# A helical minibinder against elicitor-responsive protein 3

The binder covers a face of β-strands on elicitor-responsive protein 3, from flowering plants (Mesangiospermae), along with neighboring loops and a helical stretch near the C-terminus. This surface mixes charged and polar side chains with valines and phenylalanines.

Target sequence: MVMGTLEVLLVAAKGLENTDFLNNMDPYAIITCRTQEQRSSTASGMGSEPEWNETFVFTVSDDVEELVIKLMDSDPMSDGDFVGETTIPLEPVFVKGRVPPTIYNVVKDEEYHGEIKIGLTFFPEVALSLSKIDHNVFV

Starting binder, 63 residues in three helices: RVYSEAFRRGLLLLRRFRRQKRRMSPGDAAAQFEAAIRVFAHYYLLMDPEERAIIRRLLEEAQ

This is the structural model for those sequences.
Amino acid sequence: MVMGTLEVLLVAAKGLENTDFLNNMDPYAIITCRTQEQRSSTASGMGSEPEWNETFVFTVSDDVEELVIKLMDSDPMSDGDFVGETTIPLEPVFVKGRVPPTIYNVVKDEEYHGEIKIGLTFFPEVALSLSKIDHNVFV
Amino acid sequence: RVYSEAFRRGLLLLRRFRRQKRRMSPGDAAAQFEAAIRVFAHYYLLMDPEERAIIRRLLEEAQ
């Protein structure tokens, strides 16, 4: 059963672990909400302090409890290398409706590998059912 | 001037639509895209007339 819609604001990261190619890190994020996966653009030329300012929207059912964000380093010579991940519990945003942009630790092998800034907004299904006329707004 | 939060959020979604449309994949991507349109409509209805006019102009330029 669809409970509502989750909006994820991917702001930026910092302090990411450099690879052997210092200052050549080109990070992108893979955002996973249960079985749904979305990818950010690649933050080229920003090294370990990428900025995205991108938003992502997921439908959320009553069995969804957390959001997983994996940071990858895009590499022309490979399919990208894992930088680290963060897991964000969704109960706070389901209860409060919004979690302002907040810093979370990025973890690899149970060690700190930087920080990521994420904002969350939750729209209960009832609130979005009023958008039944959204088709007419665009016409 | 200072634009509303609804306007700023709407612009982020519009930018996402352009990127996602070029890289569409089947299945869950379609459901996620439809949800994003509904969220955008929510923000659009909260915008003032000037903000809506800017959005409409940007949509026309993307065509």

Structures and outcomes here are computed rather than measured, and every effect on binding reflects how a predicted interface is judged. Each candidate is made from, and compared with, the parent sequence, meaning the best design so far.

## Charged residues of helix 1

Glu5Asp is strongly disfavored by the calculation. In the parent sequence, binder Glu5 forms a salt bridge with Arg98 in a target loop. Aspartate keeps the charge but is one methylene shorter, so it may fall short of the arginine. That remains an inference, since the candidate cannot be placed reliably on the target.

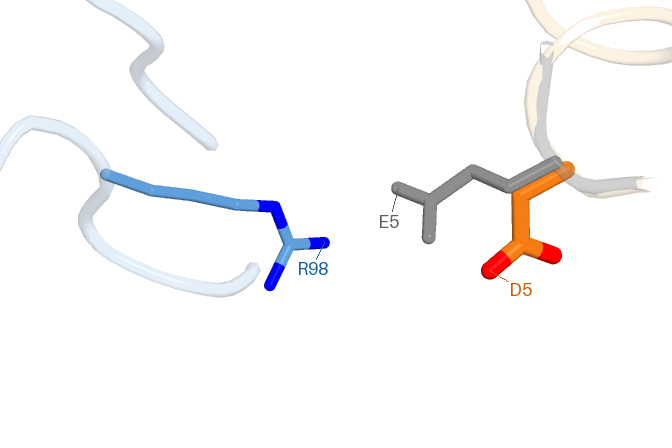
Glu5Asp overlaid on the parent's pose near target Arg98, with the old side chain gray, the new one orange and the target blue. These views use one predicted model apiece and draw its polar contacts as dashes; the discussion ignores those that don't recur across predictions.

Arg16Asp + Ala35Arg is predicted to bind far worse. Binder Arg16 hydrogen-bonds to target Gln38 and the Arg39 backbone and rests against Phe56, while Ala35 on helix 2 grazes target Thr5, Val57 and Thr59. No dependable complex emerges. An acid near target Glu54 or added bulk at binder position 35 could be responsible.

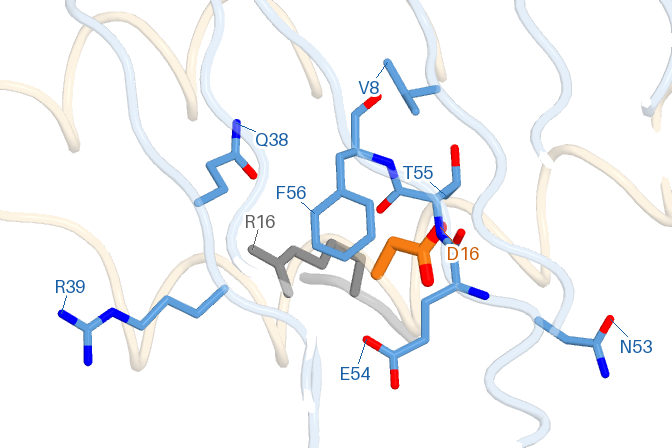
Arg16Asp overlaid on the parent's pose, with target Gln38, Arg39, Glu54 and Phe56.

## Helix 2 along the strands and the C-terminal stretch

With Phe40Trp + Ala41Ser, predicted binding is sharply reduced. Binder Phe40 lies against target Phe138, and Ala41 just reaches target Ser131. The larger indole may crowd this site, and serine tends to support a helix less well than alanine, but the candidate's placement is uncertain and the two effects cannot be separated.

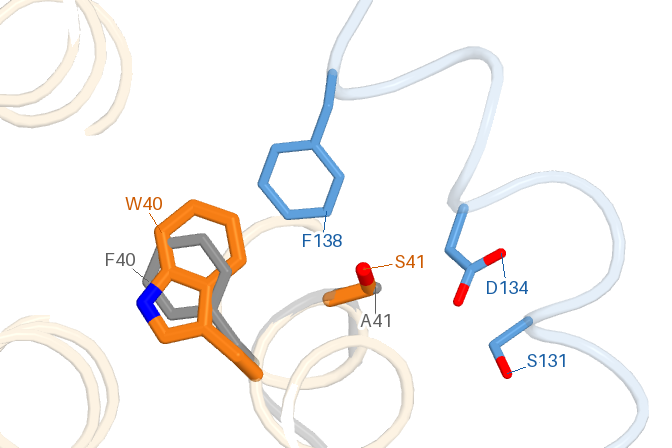
Phe40Trp + Ala41Ser overlaid on the parent's pose, with target Ser131, Asp134 and Phe138.

Gln32Ser gives a much poorer predicted binder. The binder's glutamine hydrogen-bonds to target Gln36 and Gln38. Serine is also polar but probably too short to span that gap, and the calculation finds no convincing arrangement for it.

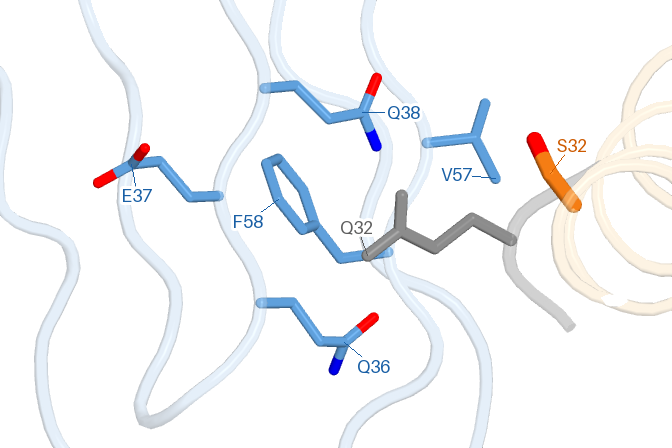
Gln32Ser beside target Gln36, Gln38 and Val57.

Ala35Val is inferior by the score. Binder Ala35 makes only glancing contact with target Thr5, Val57 and Thr59, but light contact need not mean spare room. The complex becomes uncertain with valine, whose extra methyl groups may hold the helix off the strands.

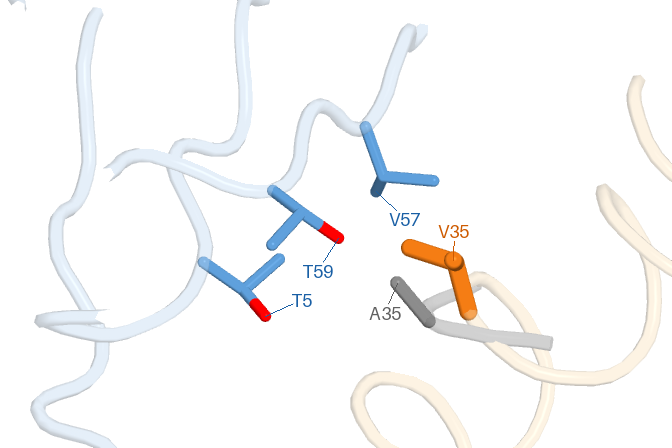
Ala35Val facing target Thr5, Val57 and Thr59.

The calculation heavily disfavors Gln32Phe + Ala35Ile. Phenylalanine cannot make the glutamine's hydrogen bonds to target Gln36 and Gln38, and isoleucine again enlarges binder position 35. Either could explain why no reliable binding mode appears.

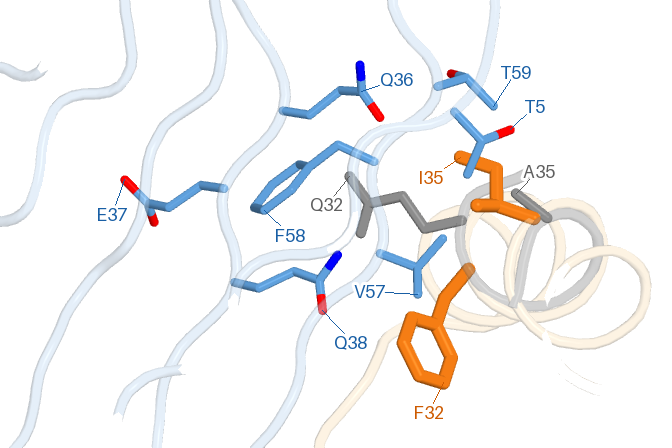
Gln32Phe + Ala35Ile overlaid on the parent's pose, with target Gln36, Gln38, Val57 and Thr59.

Ala35Tyr is predicted to bind much worse. A phenol ring replaces the methyl that faces the target's strands, and the binder has no settled placement. Alone, valine costs something and tyrosine costs more, which suggests a size limit here. The starting design remains the parent sequence.

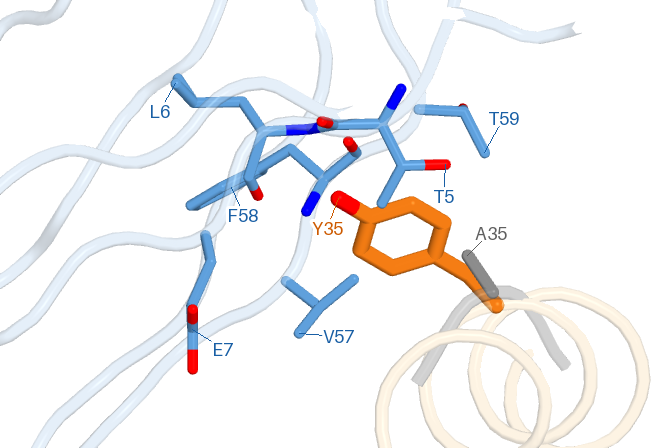
Ala35Tyr overlaid on the parent's pose, with target Thr5, Glu7, Val57 and Thr59.

## Helices 1 and 2 around target Thr55, Val57 and Phe138

Arg16Ser + Phe40Ala is strongly favored by the calculation and becomes the parent sequence. Binder Ser16 gives up the arginine's bonds to target Gln38 and Arg39, instead lying against Glu54 and Thr55 and hydrogen-bonding to the Thr55 backbone. Binder Ala40 keeps only faint contact with target Phe138.

Elsewhere, binder Arg9 gains a hydrogen bond to target Thr121, and binder Gln20 now bonds to the Thr55 backbone and meets Phe56. Smaller side chains may let the helices settle closer, though neither replacement can be credited alone.

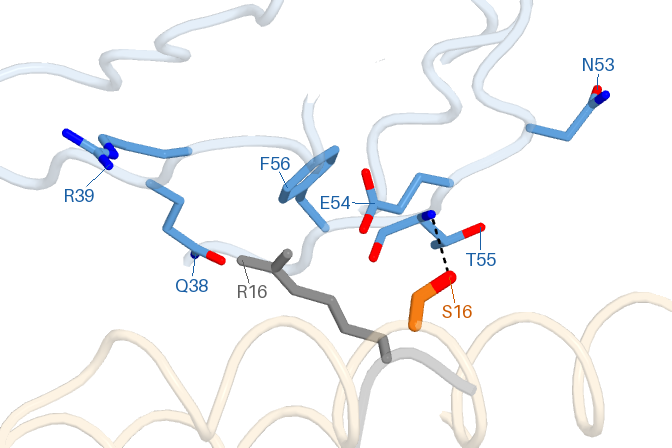
Arg16Ser among target Gln38, Arg39, Glu54, Thr55 and Phe56.

Gln32Asn + Ile37Lys leaves predicted binding essentially unchanged and is not kept. Binder Asn32 loses the hydrogen bond to target Gln38 and only brushes Gln38 and Val57, while Lys37 leans on target Phe138 as isoleucine does. Asparagine may stand in for glutamine better than serine, this parent may depend less on position 32, or the two replacements may offset each other.

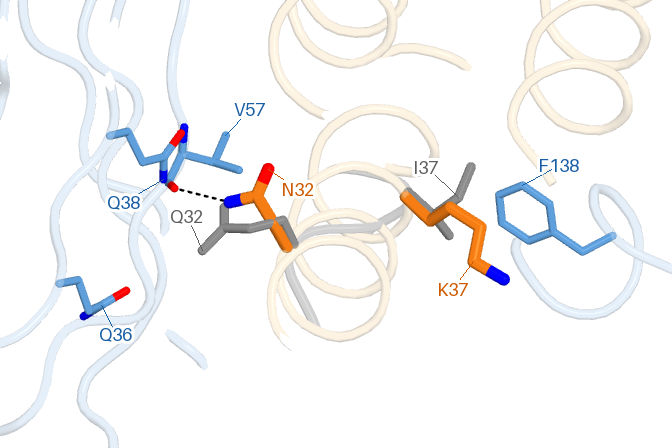
Gln32Asn + Ile37Lys with target Gln36, Gln38, Val57 and Phe138.

Gln20Trp + Val39Glu is far inferior by the score. Tryptophan removes the helix 1 amide that bonds to the target's Thr55 backbone. Glutamate puts a charge where binder Val39 nestles against target Thr5 and Phe123, and burying a carboxylate is usually costly. Both are plausible causes, and the modelled complex is too uncertain to distinguish them.

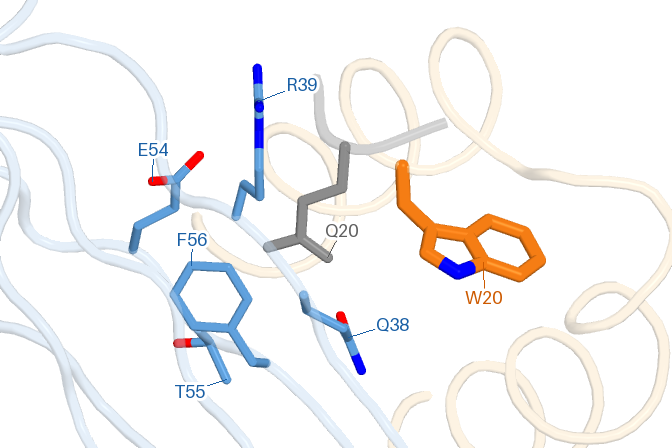
Gln20Trp overlaid on the parent's pose, with target Glu54, Thr55 and Phe56.

Leu12Gln + Ile37Lys is predicted to bind better, and both replacements are carried forward. On helix 1, Gln12 retains leucine's contact with target Asn53 and adds a hydrogen bond to its backbone. Binder Lys37 still lies on target Phe138, presumably through its methylene chain. The new bond is a reasonable explanation, but Gln12 is never tested alone.

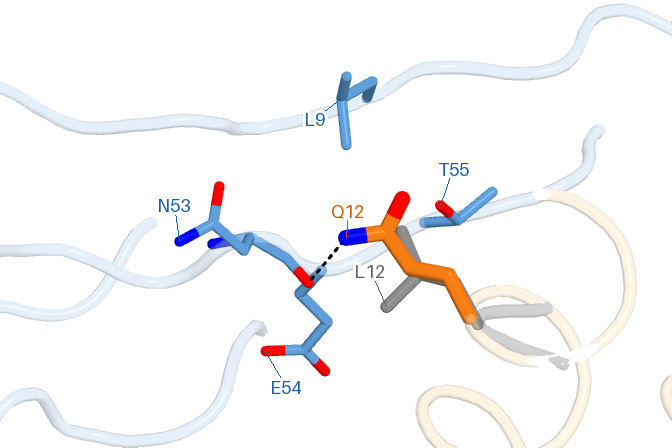
Leu12Gln near target Leu9, Asn53, Glu54 and Thr55.

Ala36Val improves predicted binding and joins the parent sequence. Alanine on helix 2 scarcely reaches target Val57, whereas valine sits against it, apparently filling a small hydrophobic gap. Binder Gln12 gains contact with target Thr55, and binder Val39 with Val57. The gain comes even though binder Glu5, Leu13 and Arg38 lose their respective contacts with target Arg98, Thr55 and Leu128, so the Glu5 salt bridge seems dispensable in this arrangement.

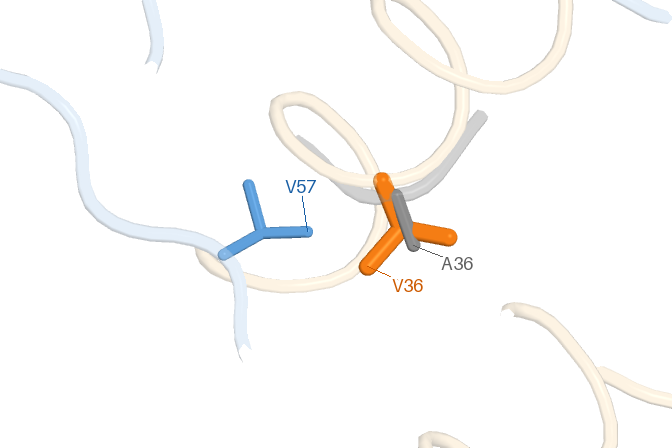
Ala36Val opposite target Val57.

## The binder's N-terminal loop and the rim

Predicted binding is about the same with Tyr3Phe. Neither ring makes lasting contact with the target from this binder loop, so the hydroxyl probably matters little. The parent sequence keeps tyrosine.

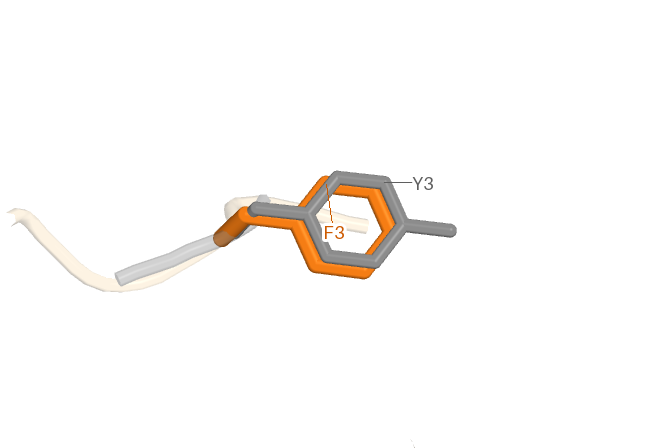
Tyr3Phe, with no target residue close enough to be drawn.

Leu45Glu + Glu60Ala is neither favored nor disfavored by the calculation, and is not retained. Leu45 on helix 2 skims target Leu128 and Ile133, and Glu60 on helix 3 skims target Val137. Neither new residue holds a contact, and binder Gln12 slips off target Thr55 at no evident cost.

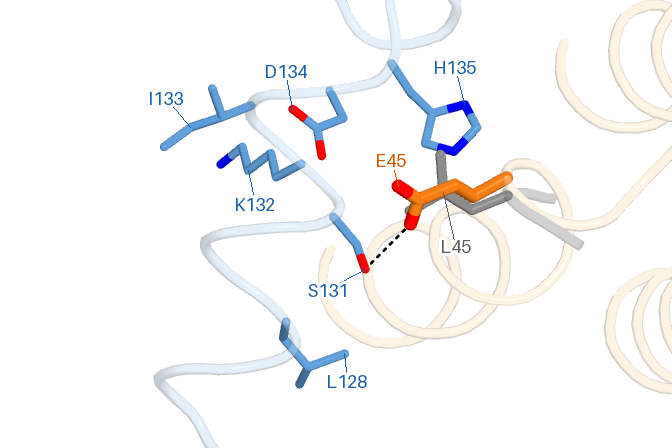
Leu45Glu near target Leu128, Ile133 and Asp134.

## Polar contacts on the strands and the face of helix 3

Gln12Glu + Tyr43Gln is a poorer predicted binder and is set aside. Binder Glu12 bonds to the backbone of target Thr55 in place of Asn53. On helix 2, Tyr43 hydrogen-bonds to target Glu7 and lies against Glu7 and Phe123, whereas Gln43 engages nothing consistently. Losing the ring and its hydroxyl is a likely cause, although the new charge may contribute.

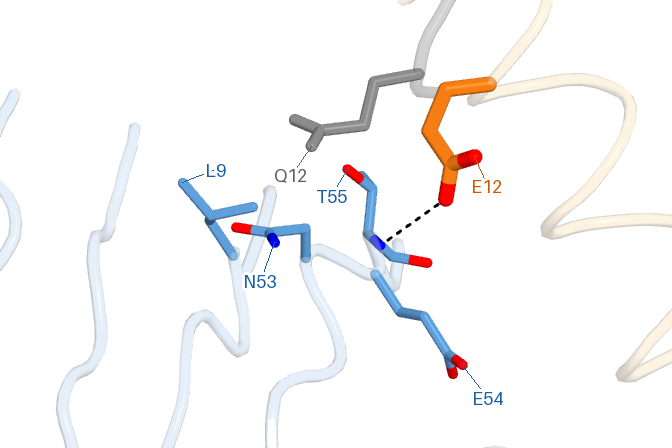
Gln12Glu near target Leu9, Asn53, Glu54 and Thr55.

Gln20Phe + Leu59Asp reduces predicted binding, leaving the parent sequence in place. Binder Phe20 touches target Glu54 and Phe56 but lacks glutamine's hydrogen bonds to Glu54 and the Thr55 backbone. On helix 3, Asp59 only skirts target Val137 and Phe138, nonpolar residues that leucine covers. Other contacts shift both ways: binder Glu5 regains its salt bridge, for example, while binder Val36 leaves target Val57. Either replacement could account for the loss.

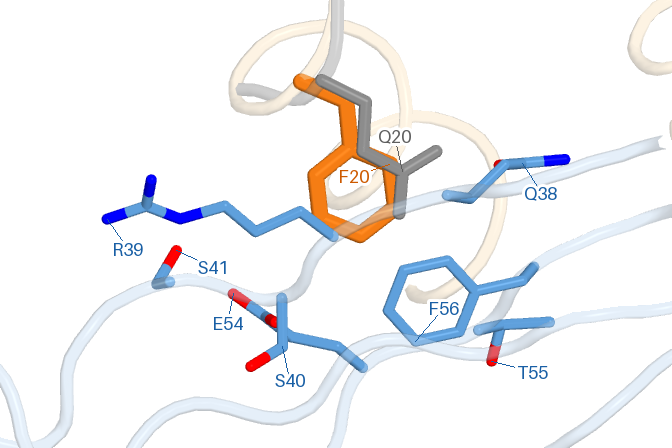
Gln20Phe beside target Glu54, Thr55 and Phe56.

## The whole interface

The best design of the series carries Leu12Gln + Arg16Ser + Ala36Val + Ile37Lys + Phe40Ala. It is predicted to bind far better than the start, and its interface is modelled with confidence.

Final sequence: RVYSEAFRRGLQLLRSFRRQKRRMSPGDAAAQFEAVKRVAAHYYLLMDPEERAIIRRLLEEAQ

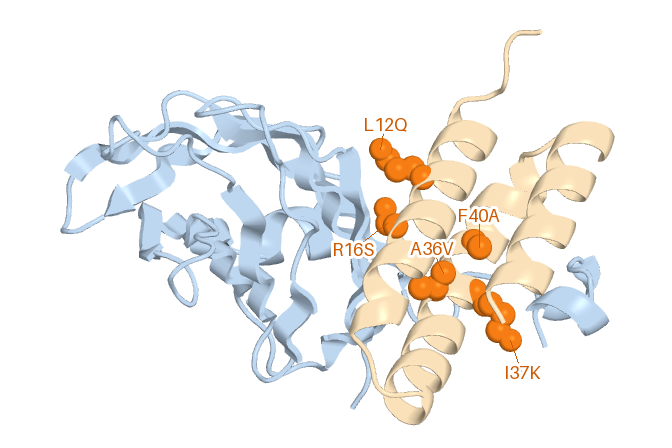
The final complex, with the target pale blue, the binder pale orange and side chains that differ from the start as orange spheres.

Along helix 1, the predictions favor neutral polar side chains that reach the target's backbone: Gln12 for target Asn53, and Ser16 and Gln20 for target Thr55. Binder Arg9 adds a salt bridge to target Glu7 and a hydrogen bond to Thr121.

On helix 2, they favor Val36 and Val39 over the patch formed by target Val57, Thr5 and Phe123, with Tyr43 spanning target Glu7 and Phe123. An amide suits binder position 32, and alanine suits position 35 and, alongside Ser16, position 40. At the target's C-terminal end, binder Lys37, Ala41, Tyr44 and Leu59 present nonpolar surface to Phe138, while binder Arg56 pairs with target Asp134.

The predictions argue against enlarging binder position 35 and, at least in the starting design, against Asp5 or Ser32. With less certainty, because these replacements come in pairs, they also discourage acids at binder positions 12, 16, 39 and 59, aromatic rings at 20 and 32, tryptophan at 40, and the loss of Tyr43.